# Substitutions in a minibinder against a SnoaL-like protein

Our site centred on a histidine, the first of three in a row on a target helix. Around it lay charged side chains, a nonpolar stretch of helix and a strand bearing a tyrosine. The target was a SnoaL-like domain-containing protein from Gammaproteobacteria.

The target sequence was: MLSTLTHFHGAIGWKRRLLVLLAVVMAASSPLQADPAGNQAMAIQSGLDGEAARTAIAFQQALRDGNAETARRLLADDVYIYEGKGVERSADEYAHHHMPGDMAFLKSLSFTPLEHRVREAGDMAYSVAKTRLQGQYKGKDIDLISVETLVLARTGNGWKIVHIHWSHG

Our starting binder, 77 residues long, was: MSISDRGGPFGEVLSQIPDVDYFMDYYEFMLDSKSKAEKGIDREDNLKDMKLAESALDEMLEEMSEEELEEVRRRIQ

Computed backbone of the complex, before any changes:
């Protein structure tokens, strides 16, 4: 029953160390330590340079950080979220039913990205991702694969997530 | 709050923890939302999140045993 919060943002000197002017070091070993850098080098990735991809990544990170304000801003108010037999039909319903529990659960875990692909088609996009979640949560050992599909729509205020499908194993 | 209300991406795992532990996760989230709102950080959104979490907490309390209620009281003191 350990919080993994110490892993999460403990790399406070990270960026300054990387940018000190050791151009050779930056080319050789830059990202360092913290990251997810080491794990991302082995992940299957495509289409991650666009704004829809940045939205999907920001949403994933907001849940992991417990940043409810950012998570809700990236969801459409009438988002549909499907998982197992359940559905939420709005961001408010998600926040009431299980967003706090999801955030608390994710806070104690480490994340290994396995796959992330994003495709934009006009004003719509989809994001598909697989992530391995490992650690302990309230005394239980966790080792599972999270599978996520997001559908995003472009709005006047940027991309919003309009549909989520989650599964795990 | 019933087991079905613990859906979402991690519902199977979350449904296996004690109700009081799950309550405390919501309670901490509610307090964090309240604190952010009091500091003026995205006040409207954080007030909404605080109220939604408070509503979920009230529902959970209605389903708790007397032993669980006593444990909640001990933890939130």
């Amino acid at each position: 029953m350990l919080s993994t919060l110490t892993h999460f943002h403990g790399a406070i000197g990270w960026k300054r160390r990387l940018l000190v002017l050791l151009a050779v070091v930056m080319a050789a070993s830059s990202p360092l330590q913290a990251d997810p850098a080491g794990n991302q080098a082995m992940a299957i990735q495509s289409g991650l340079d666009g704004e829809a991809a940045r939205t999907a990544i920001a949403f994933q990170q907001a849940l992991r950080d417990g940043n409810a304000e950012t998570a809700r801003r990236l969801l459409a108010d009438d988002v549909y979220i499907y998982e197992g037999k359940g559905v939420e039909r709005s961001a408010d319903e998600y926040a009431h039913h299980h967003m706090p529990g999801d955030m608390a659960f994710l806070k104690s875990l480490s994340f290994t990205p396995l796959e992330h692909r994003v495709r934009e088609a006009g004003d719509m996009a989809y994001s598909v991702a697989k992530t391995r979640l490992q650690g302990q949560y309230k005394g239980k050992d966790i080792d599972l694969i999270s599978v996520e599909t997001l559908v995003l729509a472009r709005t006047g205020n940027g991309w919003k997530i309009v549909h989520i499908h989650w599964s795990h194993g | 709050m019933s087991i079905s209300d613990r859906g979402g991406p991690f519902g199977e795992v979350l449904s296996q923890i004690p109700d009081v532990d799950y309550f405390m996760d919501y309670y901490e989230f509610m307090l964090d939302s309240k604190s952010k709102a009091e500091k003026g950080i995205d006040r409207e959104d954080n007030l909404k999140d605080m109220k939604l979490a408070e509503s979920a907490l009230d529902e959970m309390l209605e389903e708790m045993s007397e032993e669980e209620l006593e444990e909640v009281r001990r933890r939130i003191q």

Every structure and binding effect we will discuss came from computation, and none was an experimental observation. At each step, a script made substitutions in the baseline, the best design up to that point.

## Phe29Ser

We began in the binder's second helix, where Phe29 rested against the target's Ala68, Met99, Pro100 and Met103. With serine there, computed binding went down sharply, and the model could not place the binder reliably. A small hydroxyl side chain probably could not cover the nonpolar patch that the ring had covered.

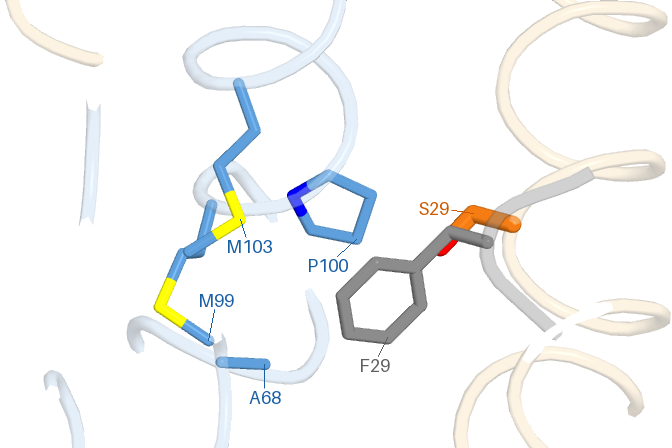
Phe29Ser is shown beside target Ala68, Met99, Pro100 and Met103, with the old side chain gray, the new one orange and target residues blue. Throughout, dashed lines are the polar contacts of just the one model drawn; the discussion ignores those that don't recur across predictions.

## Gln16Met

Gln16, in the binder's first helix, only grazed the target's Lys140. The methionine variant underperformed badly in silico and had no dependable pose. So light a contact did not explain so large a loss.

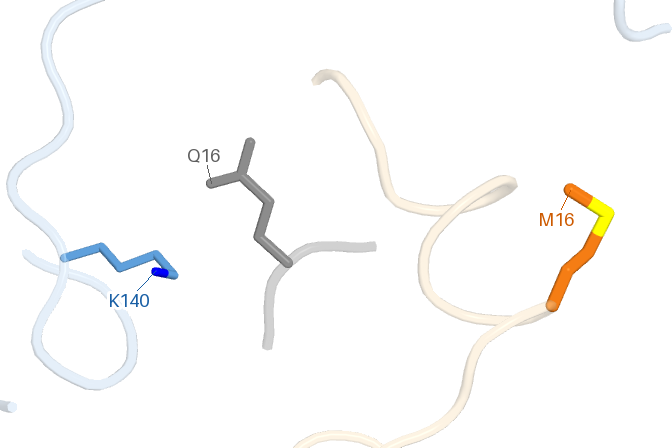
Gln16Met is overlaid on the earlier pose, near target Lys140.

## Asp45Ile

In the binder's third helix, Asp45 brushed the target's Glu69. Isoleucine was predicted to stabilize the complex and entered the baseline. It lay against Glu69 and Arg72, while the binder's Met1 and Ile3 gained contacts around target His96 and His97. The likely benefit was exchanging an acid near another acid for a group that could rest on the carbon stems of charged side chains.

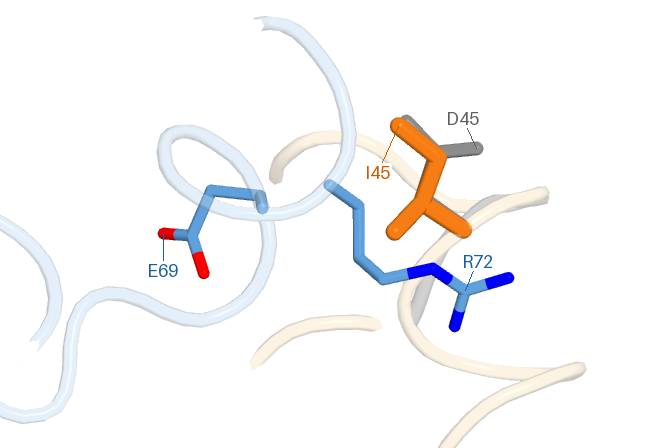
Asp45Ile is shown with target Glu69 and Arg72, the old binder overlaid on the new pose.

## Phe10Leu, Tyr26Phe and Lys36Tyr

The binder's Phe10, in the first helix, sat among target Asp102, Phe105, Leu106 and Leu133. In the second helix, Tyr26 touched Pro100 and hydrogen-bonded to the backbone of His96, His97 and His98, while Lys36 formed a salt bridge with Glu69.

The triple variant was far less likely to bind, by the model, and found no reliable placement. A ring, a hydroxyl and a charge had vanished together, so we could not assign the loss to any one.

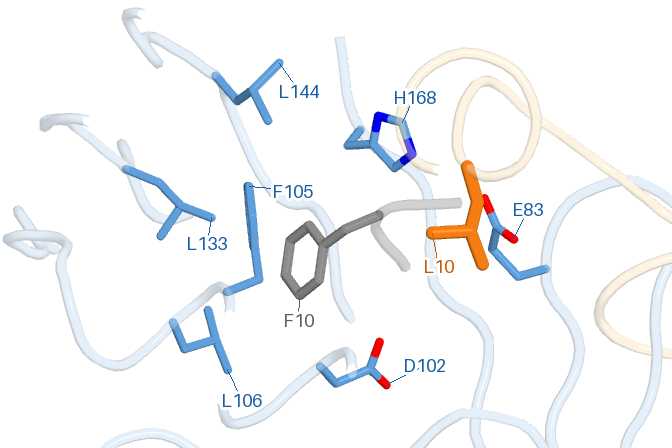
Phe10Leu is overlaid on the earlier pose, among target residues including Asp102, Phe105, Leu106 and Leu133.

## Asp49Leu

Back in the third helix, the binder's Asp49 formed a salt bridge with target Arg72. Leucine outperformed it in silico and was carried forward. The new side chain met Ala68, and binder Lys36 gained a hydrogen bond to the backbone of target Gly66, although the Met1 and Ile3 contacts disappeared. Covering nonpolar surface was apparently worth more here than an ion pair, which must compete with water.

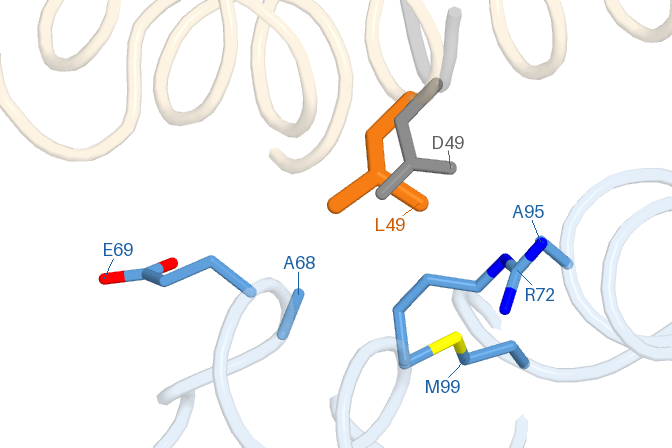
Asp49Leu is shown with target Ala68, Glu69, Arg72, Ala95 and Met99.

## Lys51Arg, Ser55Lys and Leu57Ala

Of these third-helix binder residues, only Ser55 had a steady partner, hydrogen-bonding to target His96. Computed binding went up, and all three substitutions joined the baseline.

Lys55 leaned on His96, while Arg51 and Ala57 made no lasting contact. Elsewhere, target Gly101 exchanged binder Leu14 for Tyr26, and binder Ile76 reached target Leu5. Lysine's long chain may have suited the histidine ring, but its contribution was never isolated.

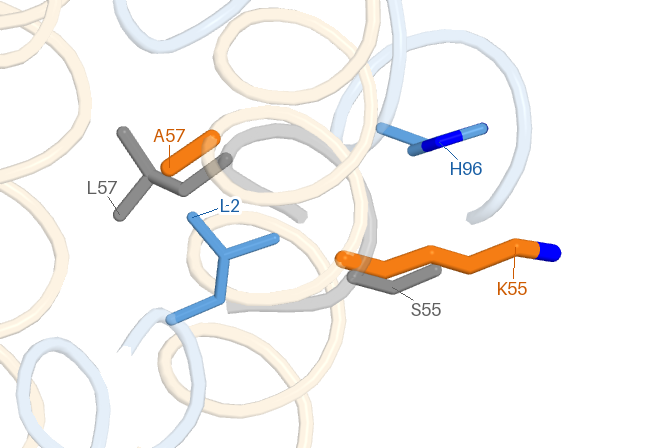
Ser55Lys and Leu57Ala are shown with target Leu2 and His96.

## Asn46Tyr

The binder's Asn46, also in the third helix, lay just within reach of target Glu69. Tyrosine was predicted to be deleterious. Its ring settled against Glu69, but binder Lys36 lost both its salt bridge there and its hydrogen bond to Gly66. The bulky newcomer seemed to have displaced a more useful partner.

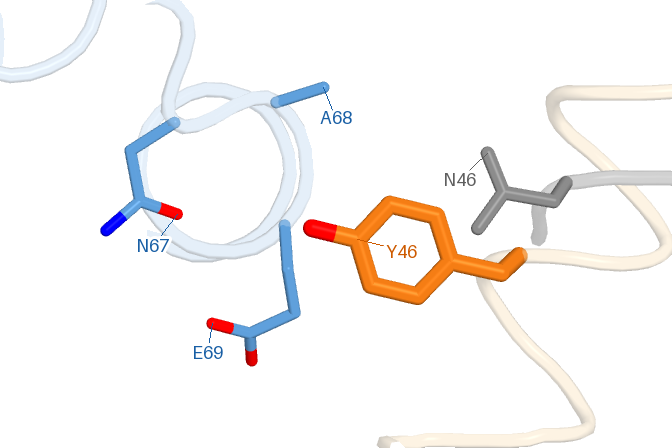
Asn46Tyr is shown with target Asn67, Ala68 and Glu69.

## Glu59Leu

Farther along that helix, binder Glu59 hydrogen-bonded to target His96. Leucine was predicted to destabilize the complex severely, leaving no trustworthy pose. Its side chain cannot hydrogen-bond, which suggested that this approach to the histidine needed a polar partner.

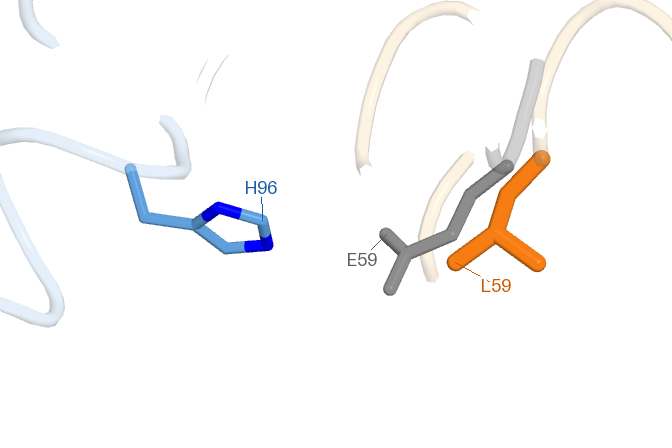
Glu59Leu is shown beside target His96.

## Ser33Ala

Ser33, in the binder's second helix, had no persistent contact with the target. Alanine was predicted to be neutral, so the baseline kept serine. The new residue made no steady contact either, consistent with one small side chain replacing another outside the interface.

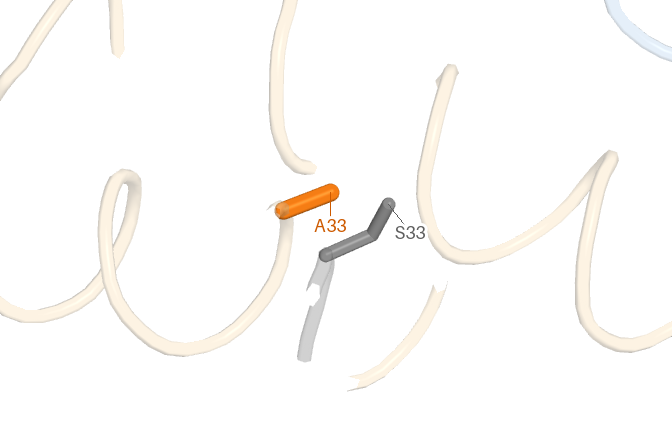
Ser33Ala is shown with no target residue near enough to draw.

## Leu49Glu

We returned to binder Leu49, which rested on target Ala68. With glutamate, the design underperformed the baseline in silico.

Glu49 touched Ala68 and restored the salt bridge to Arg72. However, binder Lys36 lost contacts with Gly66 and Glu69, and binder Asp42 lost a salt bridge to target Arg73. Both acids had now fared worse than leucine, perhaps because pairing with Arg72 came at the expense of neighbouring interactions.

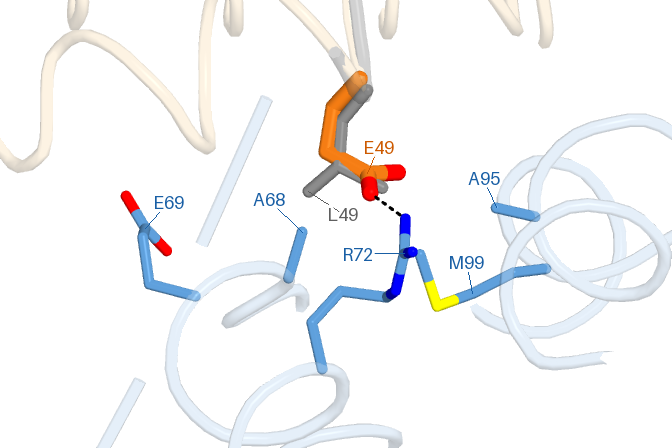
Leu49Glu is shown with target Ala68, Glu69, Arg72, Ala95 and Met99.

## Leu31Ile

Leu31, in the binder's second helix, had no steady target partner. Isoleucine left computed binding about the same and was not adopted. It also lacked a partner, though binder Arg73 met target His9 and binder Ile76 left target Leu5. Similar size and hydrophobicity probably made the exchange tolerable.

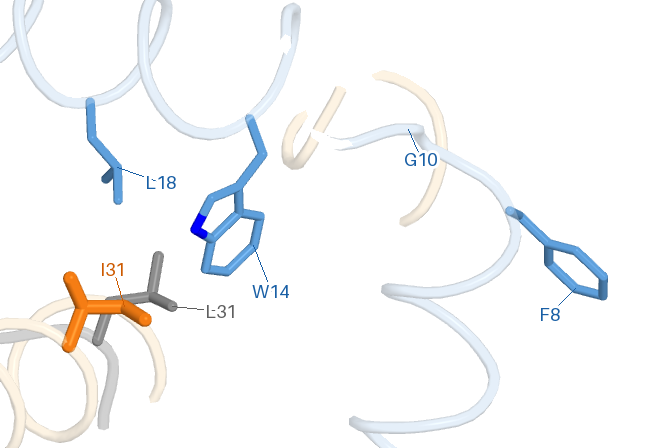
Leu31Ile is shown with target Phe8, Gly10, Trp14 and Leu18.

## Asp21Asn, Lys34Glu and Asn46Ile

In the binder's second helix, Asp21 lay against target Lys138 and Lys34 had no regular contact. Asn46 skimmed target Glu69. Together, the substitutions were predicted to be strongly deleterious, and the binder's placement became uncertain. Removing negative charge beside Lys138 or crowding Glu69 might have contributed, but this step could not separate the causes.

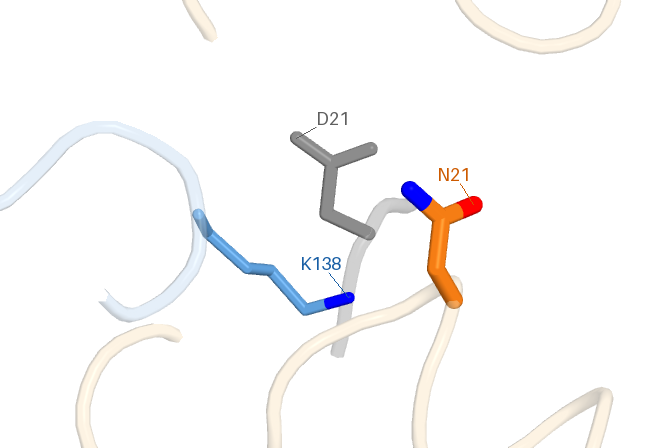
Asp21Asn is overlaid on the earlier pose, beside target Lys138.

## Tyr26Leu

By now, binder Tyr26 hydrogen-bonded to the backbone of target His97 and touched His97, Pro100 and Gly101. Leucine made the design less likely to bind, by the model. It retained only Pro100, while binder Leu14 and Tyr22 picked up Gly101. Tyrosine probably suited this spot by combining a broad ring with a hydroxyl that could reach the backbone.

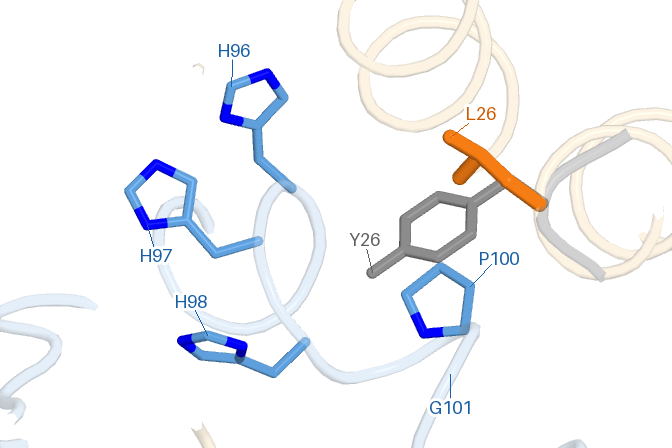
Tyr26Leu is shown with target His96, His97, His98, Pro100 and Gly101.

## Leu31Tyr

Binder Leu31 was still without a lasting target contact. Computed binding dropped steeply with tyrosine, and no convincing pose emerged. The contacts offered no explanation. Since isoleucine had been tolerated, the larger ring may have disturbed the binder's own fold or its fit.

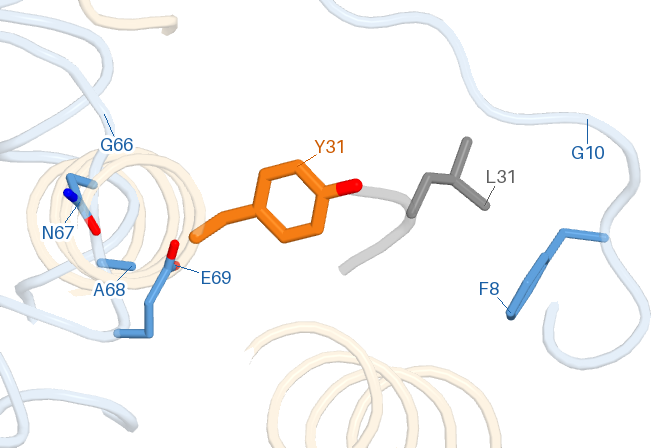
Leu31Tyr is overlaid on the earlier pose, with target Phe8, Gly10 and Gly66 through Glu69.

## Tyr26His, Lys48Gln and Leu49Val

Binder Tyr26 held the target's His97 backbone, and Leu49 covered Ala68. Lys48, in the third helix, formed a salt bridge with target Asp92 while sitting near the like-charged Arg72. This combination was predicted to destabilize the complex.

His26 kept only Pro100, Gln48 hydrogen-bonded to Asp92, and Val49 made faint contact with Ala68, Ala95 and Met99. Binder Phe29 regained Met99 and Met103. Shorter side chains may have loosened the fit, though none could be singled out.

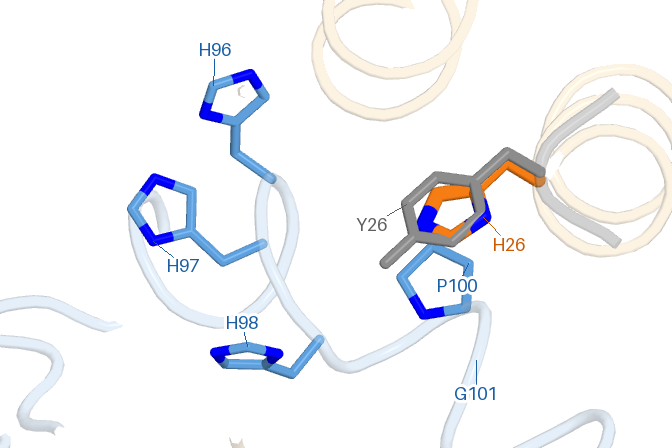
Tyr26His is shown with target His96, His97, His98, Pro100 and Gly101.

## Arg6Ser

Arg6, in the binder's opening loop, made only glancing contact with target His98. The serine variant underperformed in silico.

The pose shifted, leaving Ser6 just beside target Leu19. Binder Phe10 lost Asp102, Leu106 and Leu133, despite gains elsewhere, including a salt bridge from binder Asp19 to target Lys15. Unseating Phe10 plausibly caused the decline, but why the binder moved was unclear.

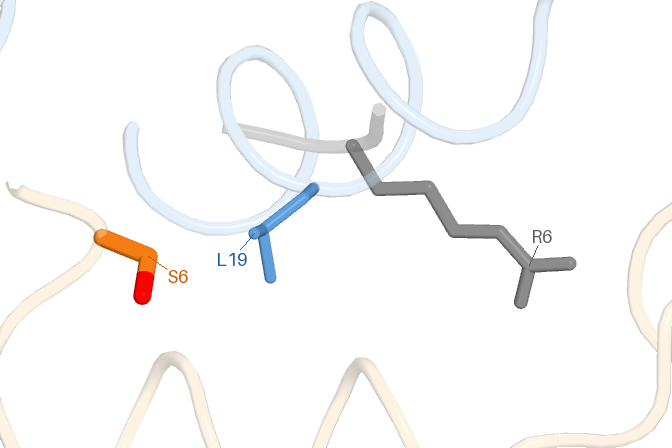
Arg6Ser is shown near target Leu19, the old binder overlaid on the new pose.

## Asp25Met

In the second helix, binder Asp25 touched target Ala104, hydrogen-bonded to Tyr137 and formed a salt bridge with Lys138. Computed binding went down with methionine. It lay against Ala104 and Tyr137 but made neither polar interaction, and binder Ile17 and Tyr26 lost Lys140 and Gly101, respectively. This acid, unlike those at positions 45 and 49, seemed well matched to its surroundings.

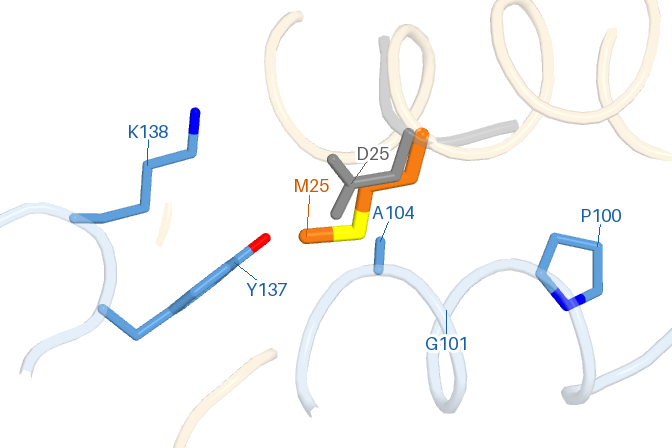
Asp25Met is shown with target Pro100, Gly101, Ala104, Tyr137 and Lys138.

## Leu31Gln, Lys36Pro and Asn46Tyr

Binder Leu31 had no stable partner, Lys36 engaged target Gly66 and Glu69, and Asn46 lightly met Glu69. The variant underperformed by a wide margin in silico, with no credible pose. Proline removed a charge and may have distorted the helix, but Asn46Tyr had already fared poorly alone, and glutamine's effect was unknown.

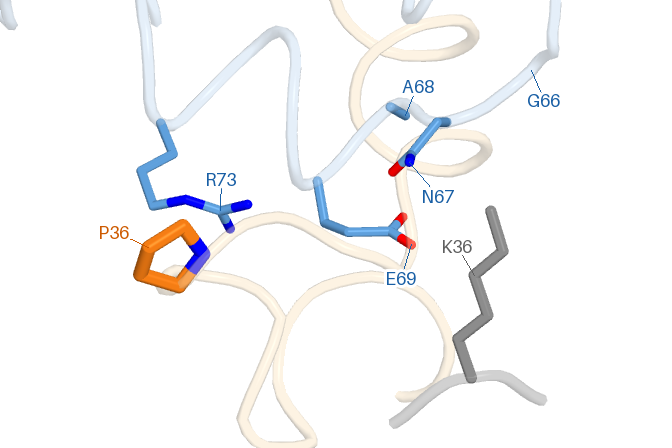
Lys36Pro is overlaid on the earlier pose, with target Gly66, Asn67, Ala68, Glu69 and Arg73.

## What the predictions favored

The best design carried Asp45Ile, Asp49Leu, Lys51Arg, Ser55Lys and Leu57Ala, all in the third helix. It far outperformed the starting binder in silico, and its interface was modelled with confidence.

Its sequence was: MSISDRGGPFGEVLSQIPDVDYFMDYYEFMLDSKSKAEKGIDREINLKLMRLAEKAADEMLEEMSEEELEEVRRRIQ

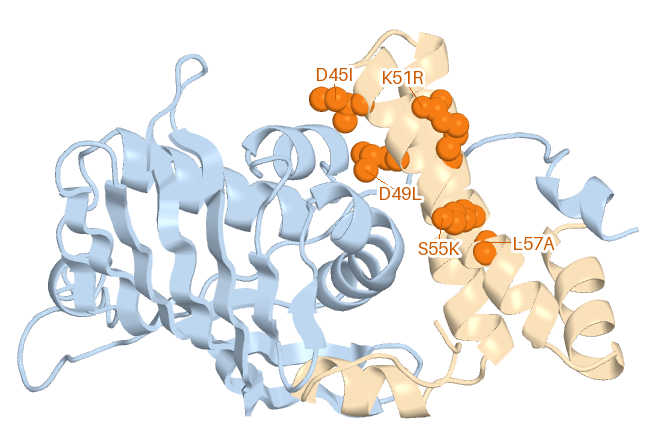
The final complex is shown with the target pale blue, the binder pale orange and side chains that differ from the start as orange spheres.

The predictions favored an aromatic ring at binder position 29, over target Ala68 and Pro100, and tyrosine at 26, reaching the His97 backbone. They favored aliphatic side chains at 45 and 49, against Glu69, Arg72 and Ala68. Binder Phe10, Val13 and Leu14 covered the target's Phe105 region, although none was tested alone.

Polar groups were preferred where they had well-placed partners: an acid at binder position 25 for target Tyr137 and Lys138, and glutamate at 59 for His96, which binder Leu52, Lys55 and Ala56 also surrounded. Binder Lys36 beside Gly66 and Glu69, and Lys48 beside Asp92, looked worth keeping on less direct evidence.

The model argued against acids at binder positions 45 and 49, tyrosine at 31 or 46, and a small polar residue at 29. It also discouraged treating a light contact as free to change, since replacing either Arg6 or Gln16 lowered predicted binding.